Nanobody substitutions against the archaeal protein NAS2_0015

The target is NAS2_0015, an archaeal protein of the UPF0237 family. Its site consists mainly of a helix and a neighboring strand. All structures here are generated by a model, and every effect on binding is predicted from them rather than measured.

Target sequence: MGDEDKAVIMVMGADRIGIVAGIAEALAEDNVNIVDLASTKMSDLFVMVLLADLSSAKEDISSLKSRLEARGRELGVQVVTYHYNIFKVMHKV

Starting nanobody: QVQLVESGGALVQPGGSLRLSCAASGFTYPIAMMRWYRQAPGKEREWVAGMFVRTGRISYEDSVKGRFTISRDDARNTVYLQMNSLKPEDTAVYYCNVISTGMYWGQGTQVTVSS

Structure prediction before any mutation:
């Protein structure tokens, strides 16, 4: 019902071709499903946000963060990964 | 303008076969993944099968393994779902889904397996 283990993954950089495929492939290697994805460009900057389902992930989120950061460096982008629960706290006012 | 058009849904008897098609057009950024989902009445939409376009890597939901086959026509940017040994439980609207710079959905095609 809504207690699924999820991550928010933010991707930013100048090189657009191959970024989406590269990140999607890295998530699949860890058995992580993409629930939703949106991106935009601001002048020369590509920005993408993914919502990922970690319920079947092969490794913990700490290991996933490290692997995605490394893959991001290979693709020429910054990758930042947050557990979805951080956004549940941000909604409380 | 992005378009996903599914076709091939029909009424079939249990044990029968169908082939669904999804033609993708209007994508200016390369497509990363093409996927099939389905939604039975009163149920949540569920993932059925997926393919990475660049590598050709394929995966299936457990209940359809060995019965369904996803494939792609390299020349036409079209993905297929071959469905064999159909069961009443496979009755659903089948949706094409594409990952590119966003997540895109087709309108769906109805598959009905009569008991």
């Amino acid at each position: 019902m809504g207690d699924e283990d999820k991550a928010v993954i933010m991707v930013m950089g100048a090189d657009r071709i191959g970024i989406v495929a590269g990140i999607a492939e890295a998530l699949a290697e860890d058995n992580v499903n993409i629930v939703d994805l949106a991106s935009t460009k601001m002048s020369d900057l590509f920005v993408m946000v993914l919502l990922a389902d970690l319920s079947s992930a092969k490794e913990d989120i700490s290991s996933l963060k490290s692997r995605l950061e490394a893959r991001g460096r290979e693709l020429g982008v910054q990758v930042v990964t947050y557990h979805y629960n951080i956004f549940k706290v941000m909604h409380k006012v | 303008q992005v378009q996903l058009v599914e076709s091939g849904g029909a009424l079939v008897q249990p044990g029968g076969s169908l082939r669904l098609s999804c033609a993708a057009s209007g994508f200016t950024y390369p497509i990363a993944m093409m996927r099939w989902y389905r939604q039975a009445p009163g149920k949540e939409r569920e993932w059925v099968a997926g393919m990475f376009v660049r590598t050709g890597r394929i995966s299936y939901e457990d209940s359809v393994k060995g019965r369904f086959t996803i494939s792609r026509d390299d020349a036409r940017n079209t993905v297929y779902l071959q469905m064999n040994s159909l069961k009443p439980e496979d009755t659903a609207v089948y949706y094409c889904n594409v990952i590119s710079t966003g997540m895109y959905w087709g309108q769906g095609t109805q598959v009905t397996v009569s008991s």

Numbering runs sequentially along each chain, without an antibody scheme. At the helix, nanobody Ala32 rests against target Val20 and Ala21, nanobody Met33 meets target Ala24, and nanobody Phe52 covers target Ala24, Glu25 and Ala28. Nanobody Arg54 forms a salt bridge with target Glu25. Along the strand, nanobody Arg35 hydrogen-bonds to target Asn33 and the Ile34 backbone, nanobody Thr101 bonds through its backbone to target Ser39, and nanobody Met103 lies across target Ile34, Val35 and Asp36. This design is the initial baseline, which a mutant replaces only by outperforming it.

The first mutant changes Tyr29 to Trp in CDR1 and Arg54 to Val in CDR2, and predicted affinity falls sharply. Tyr29 has no steady target contact, but valine cannot replace the salt bridge from Arg54 to target Glu25. That loss is a plausible cause, though the mutant has no reliable pose to inspect.

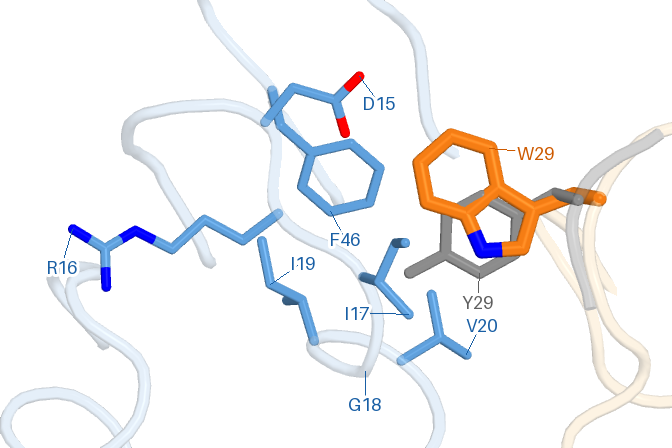
Tyr29 to Trp near target Arg16, Ile17 and Val20, with the old side chain gray, the new one orange and target residues blue. Dashes in these pictures mark polar contacts in a single prediction; the text follows the consensus of the predictions, so the two can differ.

Combining Tyr29 to Trp with Arg54 to Gln and Arg57 to Asp also gives much lower predicted affinity. No dependable pose emerges. CDR2 loses two positive charges and gains a negative one, which probably suits target Glu25 and Glu29 poorly.

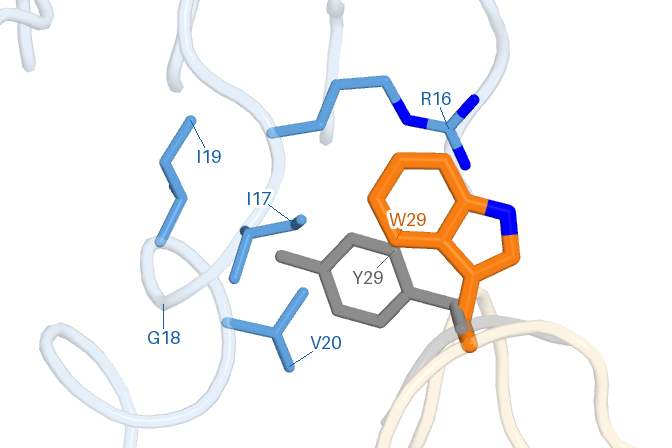
Tyr29 to Trp, overlaid on the baseline pose, with target Arg16 through Val20.

With Thr101 to Ser and Met103 to Leu in CDR3, predicted affinity is about unchanged, so the baseline stays. Serine keeps the backbone bonds to target Ser39. Leucine retains packing against target Asp36 but not Ile34 or Val35, suggesting that methionine's full reach is not essential.

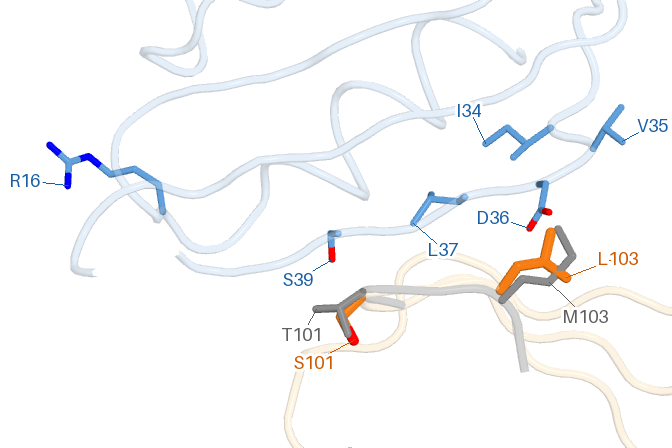
Met103 to Leu and Thr101 to Ser with target Ile34 through Leu37 and Ser39.

Tyr29 to Trp, Arg35 to Glu and Phe52 to Leu together are predicted to impair binding severely. The mutant cannot be placed with confidence. Glutamate cannot donate arginine's hydrogen bonds to target Asn33 and Ile34, making it a reasonable suspect, but its effect is not isolated.

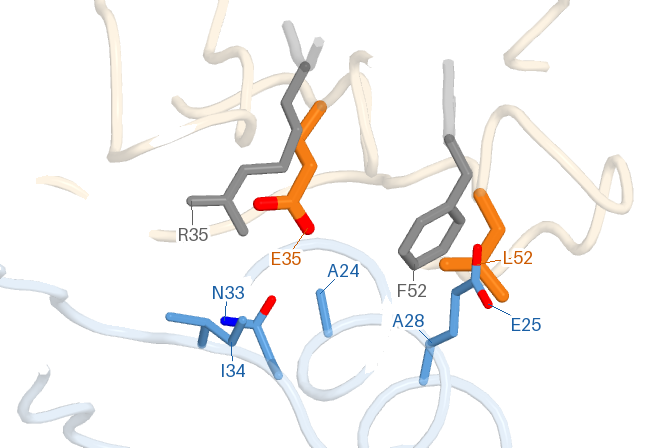
Phe52 to Leu and Arg35 to Glu with target Ala24, Glu25, Ala28, Asn33 and Ile34.

When Arg57 to Phe accompanies Thr101 to Ser, predicted affinity falls steeply, and the pose is uncertain. The serine was tolerated earlier, so suspicion rests on the phenylalanine. Arg57 only grazes target Glu29, but its charge may matter near this acidic patch.

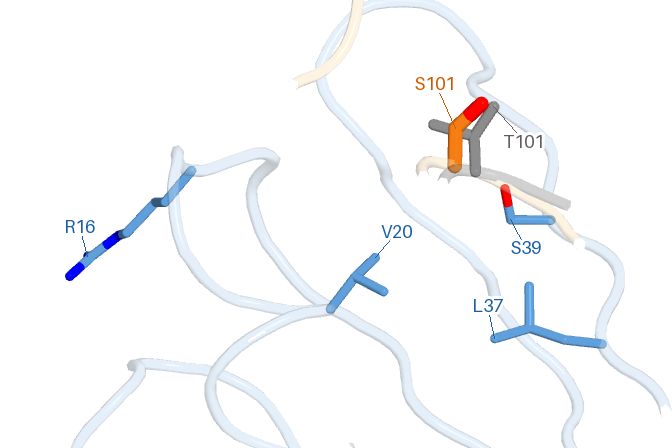
Thr101 to Ser with target Arg16, Val20, Leu37 and Ser39.

Pairing Tyr29 to Trp with Ile99 to Thr makes predicted affinity far lower. In the baseline, Ile99 of CDR3 brushes target Val20 and Leu37. Polar threonine may suit these hydrophobic neighbors less well, although no trustworthy pose confirms it.

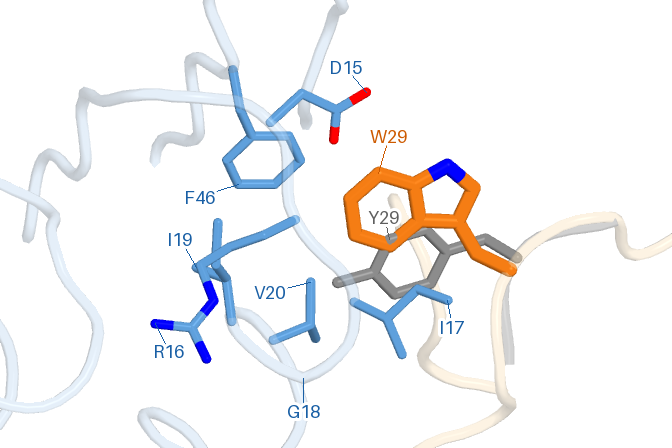
Tyr29 to Trp with target Asp15 through Val20 and Phe46.

The next mutant carries Tyr29 to Met and Phe52 to Asn, and is predicted to impair binding greatly. Its placement is unresolved. A small polar amide is probably a poor replacement for the ring covering target Ala24 and Ala28.

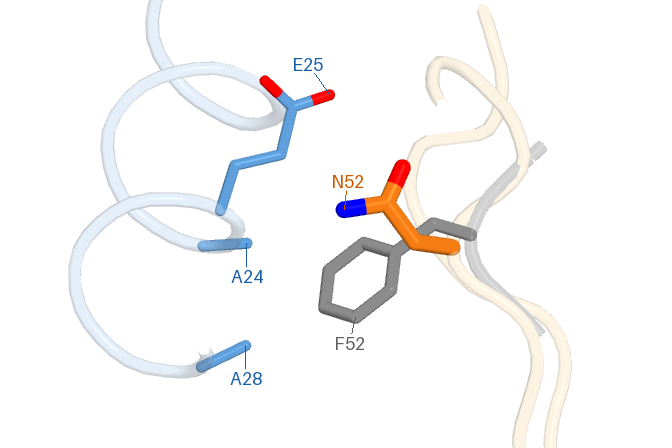
Phe52 to Asn, overlaid on the baseline pose, with target Ala24, Glu25 and Ala28.

With Tyr29 to Arg, Arg54 to Val and Ile99 to Leu, predicted affinity again falls a long way. The arginine that pairs with target Glu25 is gone, and the side chain near target Val20 and Leu37 changes shape. No clear pose is available to help apportion the damage.

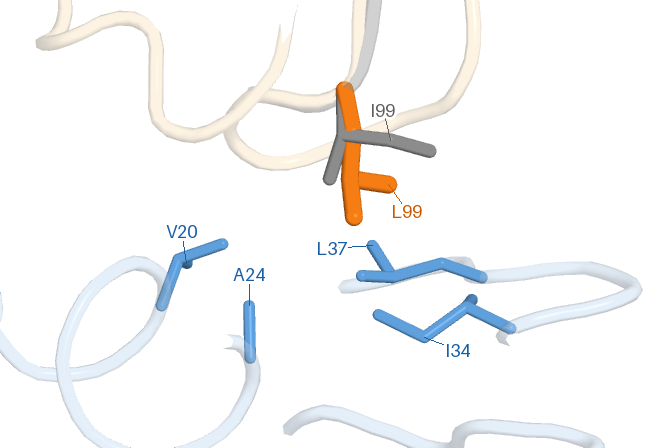
Ile99 to Leu, overlaid on the baseline pose, with target Val20, Ala24, Ile34 and Leu37.

Tyr29 to Leu plus Thr101 to Ile gives much lower predicted affinity and no settled pose. The old contacts do not explain this, since Tyr29 has no steady partner and Thr101 binds target Ser39 through its backbone.

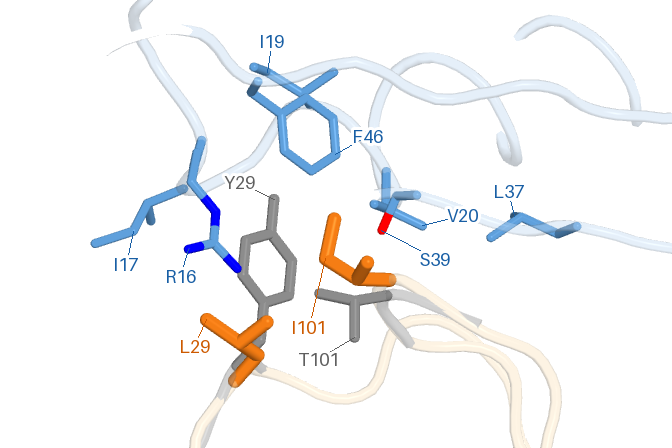
Thr101 to Ile and Tyr29 to Leu, overlaid on the baseline pose, with target Arg16, Val20, Leu37 and Ser39.

In CDR2, Thr55 to Ile and Arg57 to Ile are together predicted to impair binding heavily. The original residues lightly touch target Glu25 and Glu29, respectively. The new arrangement is uncertain, but losing polarity and positive charge beside these glutamates may be costly.

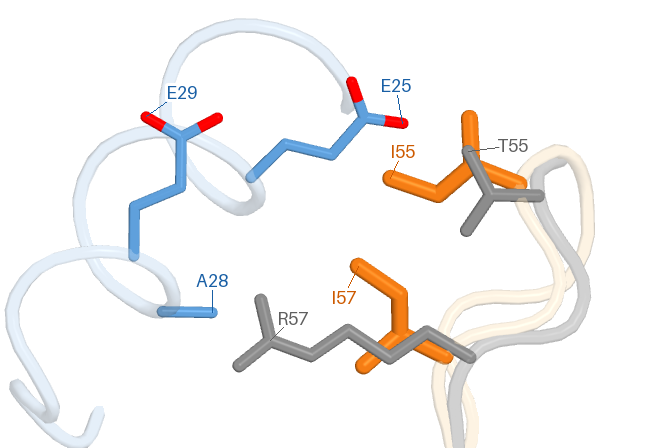
Thr55 to Ile and Arg57 to Ile, overlaid on the baseline pose, with target Glu25, Ala28 and Glu29.

For Tyr29 to Phe with Ser100 to Thr, predicted affinity is lower, though less drastically. Ser100 only skims target Val20 and Leu37, and the mutant lacks a convincing pose. The contacts leave unexplained why such conservative substitutions matter.

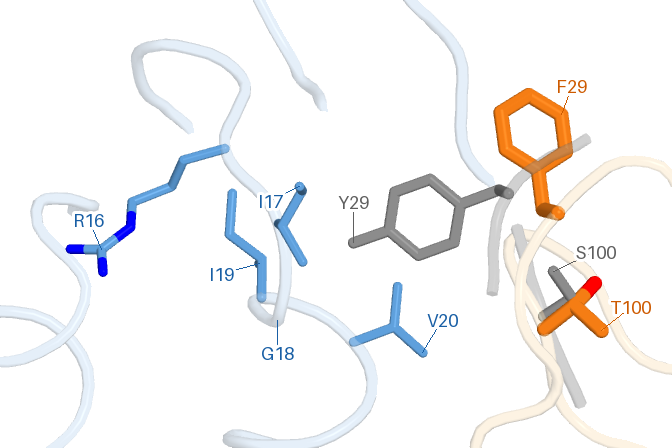
Tyr29 to Phe and Ser100 to Thr with target Arg16 through Val20.

With Phe52 to Leu, Thr101 to Asp and Gly102 to Arg, predicted affinity rises sharply, and this mutant becomes the baseline. Leucine covers the same target Ala24, Glu25 and Ala28, so an aromatic ring appears unnecessary. Asp101 keeps a backbone bond to target Ser39 but loses the backbone-to-backbone one, while Arg102 brushes target Leu37 and Ser39. Nanobody Arg57 now bonds to the backbone of target Ala28, despite approaching the like charge of target Lys58. The gain may reflect altered seating, and no single substitution can take the credit.

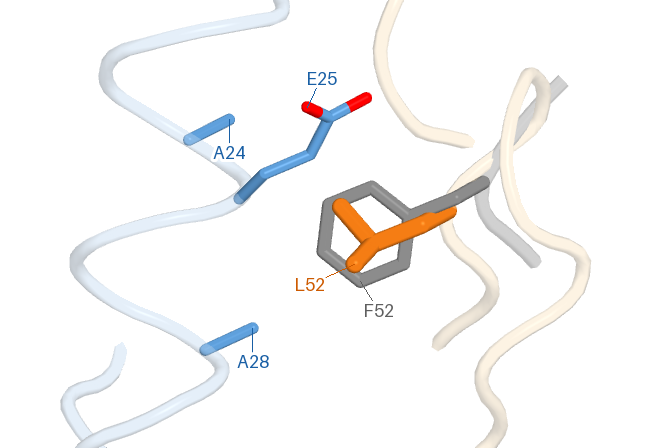
Phe52 to Leu with target Ala24, Glu25 and Ala28.

On this baseline, Ile99 to Met and Ser100 to Asn make predicted affinity fall steeply. Methionine packs against target Val20, Ile34 and Leu37, which isoleucine only grazed, and asparagine, like serine, hardly reaches target Val20. These contacts do not explain the loss, and they show that more packing need not mean a better design.

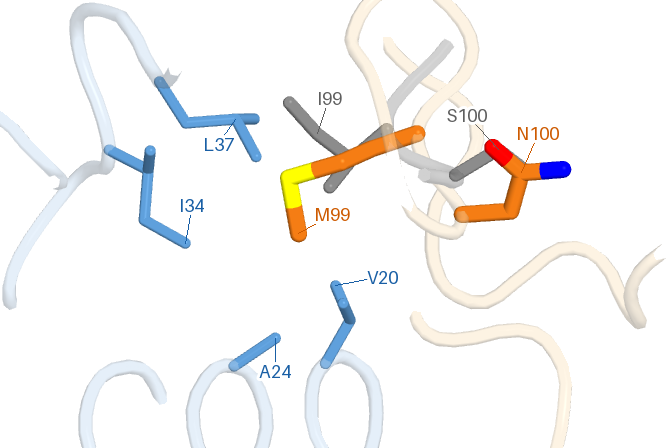
Ile99 to Met and Ser100 to Asn with target Val20, Ala24, Ile34 and Leu37.

Arg35 to Ser, Thr55 to Ile and Ser100 to Phe are jointly predicted to impair binding severely. No reliable pose results. Serine is probably too short to reach target Asn33 and Ile34 as arginine does, and phenylalanine may crowd target Val20.

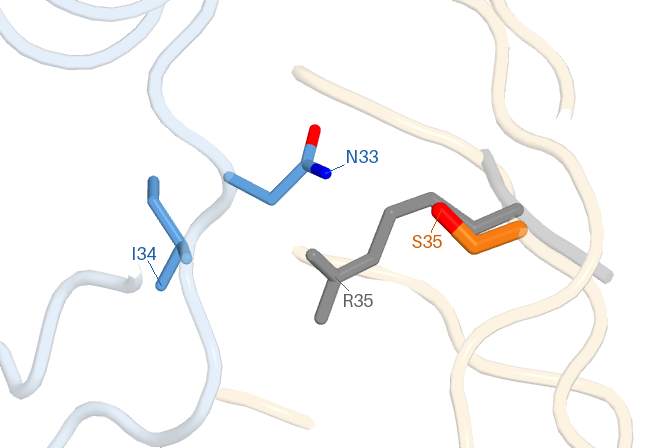
Arg35 to Ser with target Asn33 and Ile34.

When Met34 to Val in CDR1 accompanies Thr55 to Ile, predicted affinity is higher, and both join the baseline. Neither residue at nanobody position 34 steadily touches the target, and isoleucine packs against target Glu25 as threonine did. Elsewhere, framework Tyr37 gains a hydrogen bond to target Asn33, nanobody Asp101 restores the backbone pairing with target Ser39, and nanobody Arg102 settles onto target Leu37. Nanobody Met33 loses its packing on target Ala24. The benefit may therefore be indirect, and the earlier losses involving Ile55 may owe more to its companions.

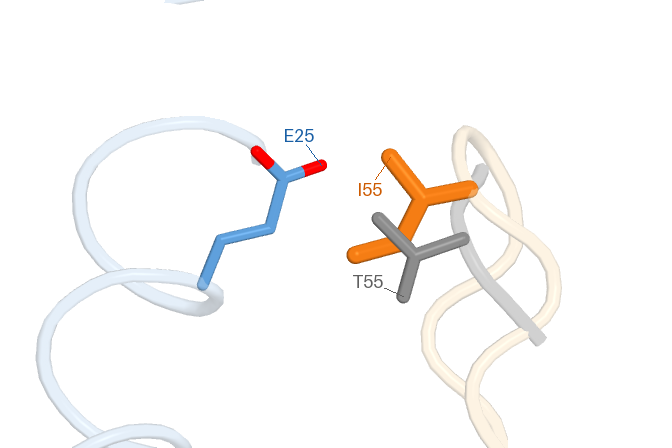
Thr55 to Ile with target Glu25.

Combining Arg57 to Asn, Ser100 to Lys and Asp101 to Asn gives far lower predicted affinity. Asn57 loses the bond to target Ala28, Lys100 only brushes target Val20, and Asn101 keeps the bonds to target Ser39. Target Leu37 also loses its packing with nanobody Arg102 and its backbone bond with nanobody Met103. These losses may outweigh new packing between nanobody Ile99 and target Ile34.

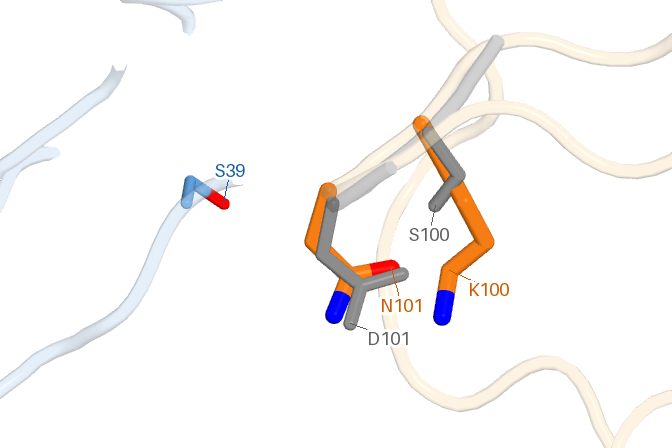
Asp101 to Asn and Ser100 to Lys with target Ser39.

The best design overall carries Met34 to Val, Phe52 to Leu, Thr55 to Ile, Thr101 to Asp and Gly102 to Arg. Its predicted affinity is far higher than the starting nanobody's, and its interface is modelled with moderate confidence.

Final nanobody: QVQLVESGGALVQPGGSLRLSCAASGFTYPIAMVRWYRQAPGKEREWVAGMLVRIGRISYEDSVKGRFTISRDDARNTVYLQMNSLKPEDTAVYYCNVISDRMYWGQGTQVTVSS

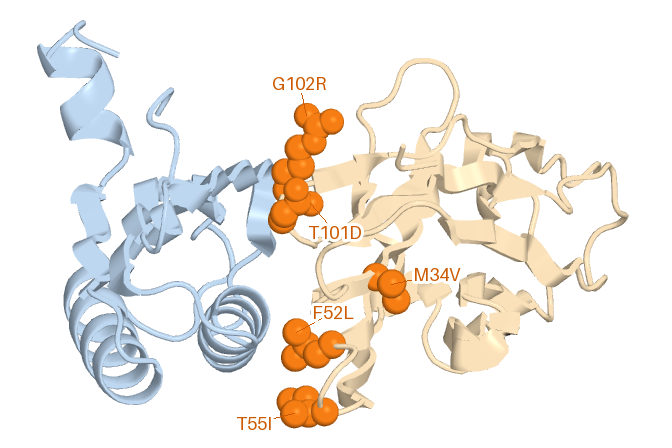
The final complex, with the target pale blue, the nanobody pale orange and substituted side chains as orange spheres.

Against the target helix, the predictions favor nonpolar packing from nanobody Ala32, Leu52 and Ile55, with arginines at 54 and 57 reaching target Glu25 and the Ala28 backbone. Along the strand, they favor hydrogen-bonding side chains, nanobody Arg35 and Tyr37, near target Asn33. They also favor a CDR3 whose backbone pairs with target Leu37 and Ser39, best achieved here with Asp101 followed by the long side chains of Arg102 and Met103.

The predictions argue against removing the nanobody arginines at 35, 54 and 57, putting a small polar residue at 52, replacing Ile99 or enlarging Ser100. They also favor keeping nanobody Tyr29, since every mutant that changes it fares worse despite its lack of steady contact. Because all substitutions come in combinations, each of these preferences remains an inference.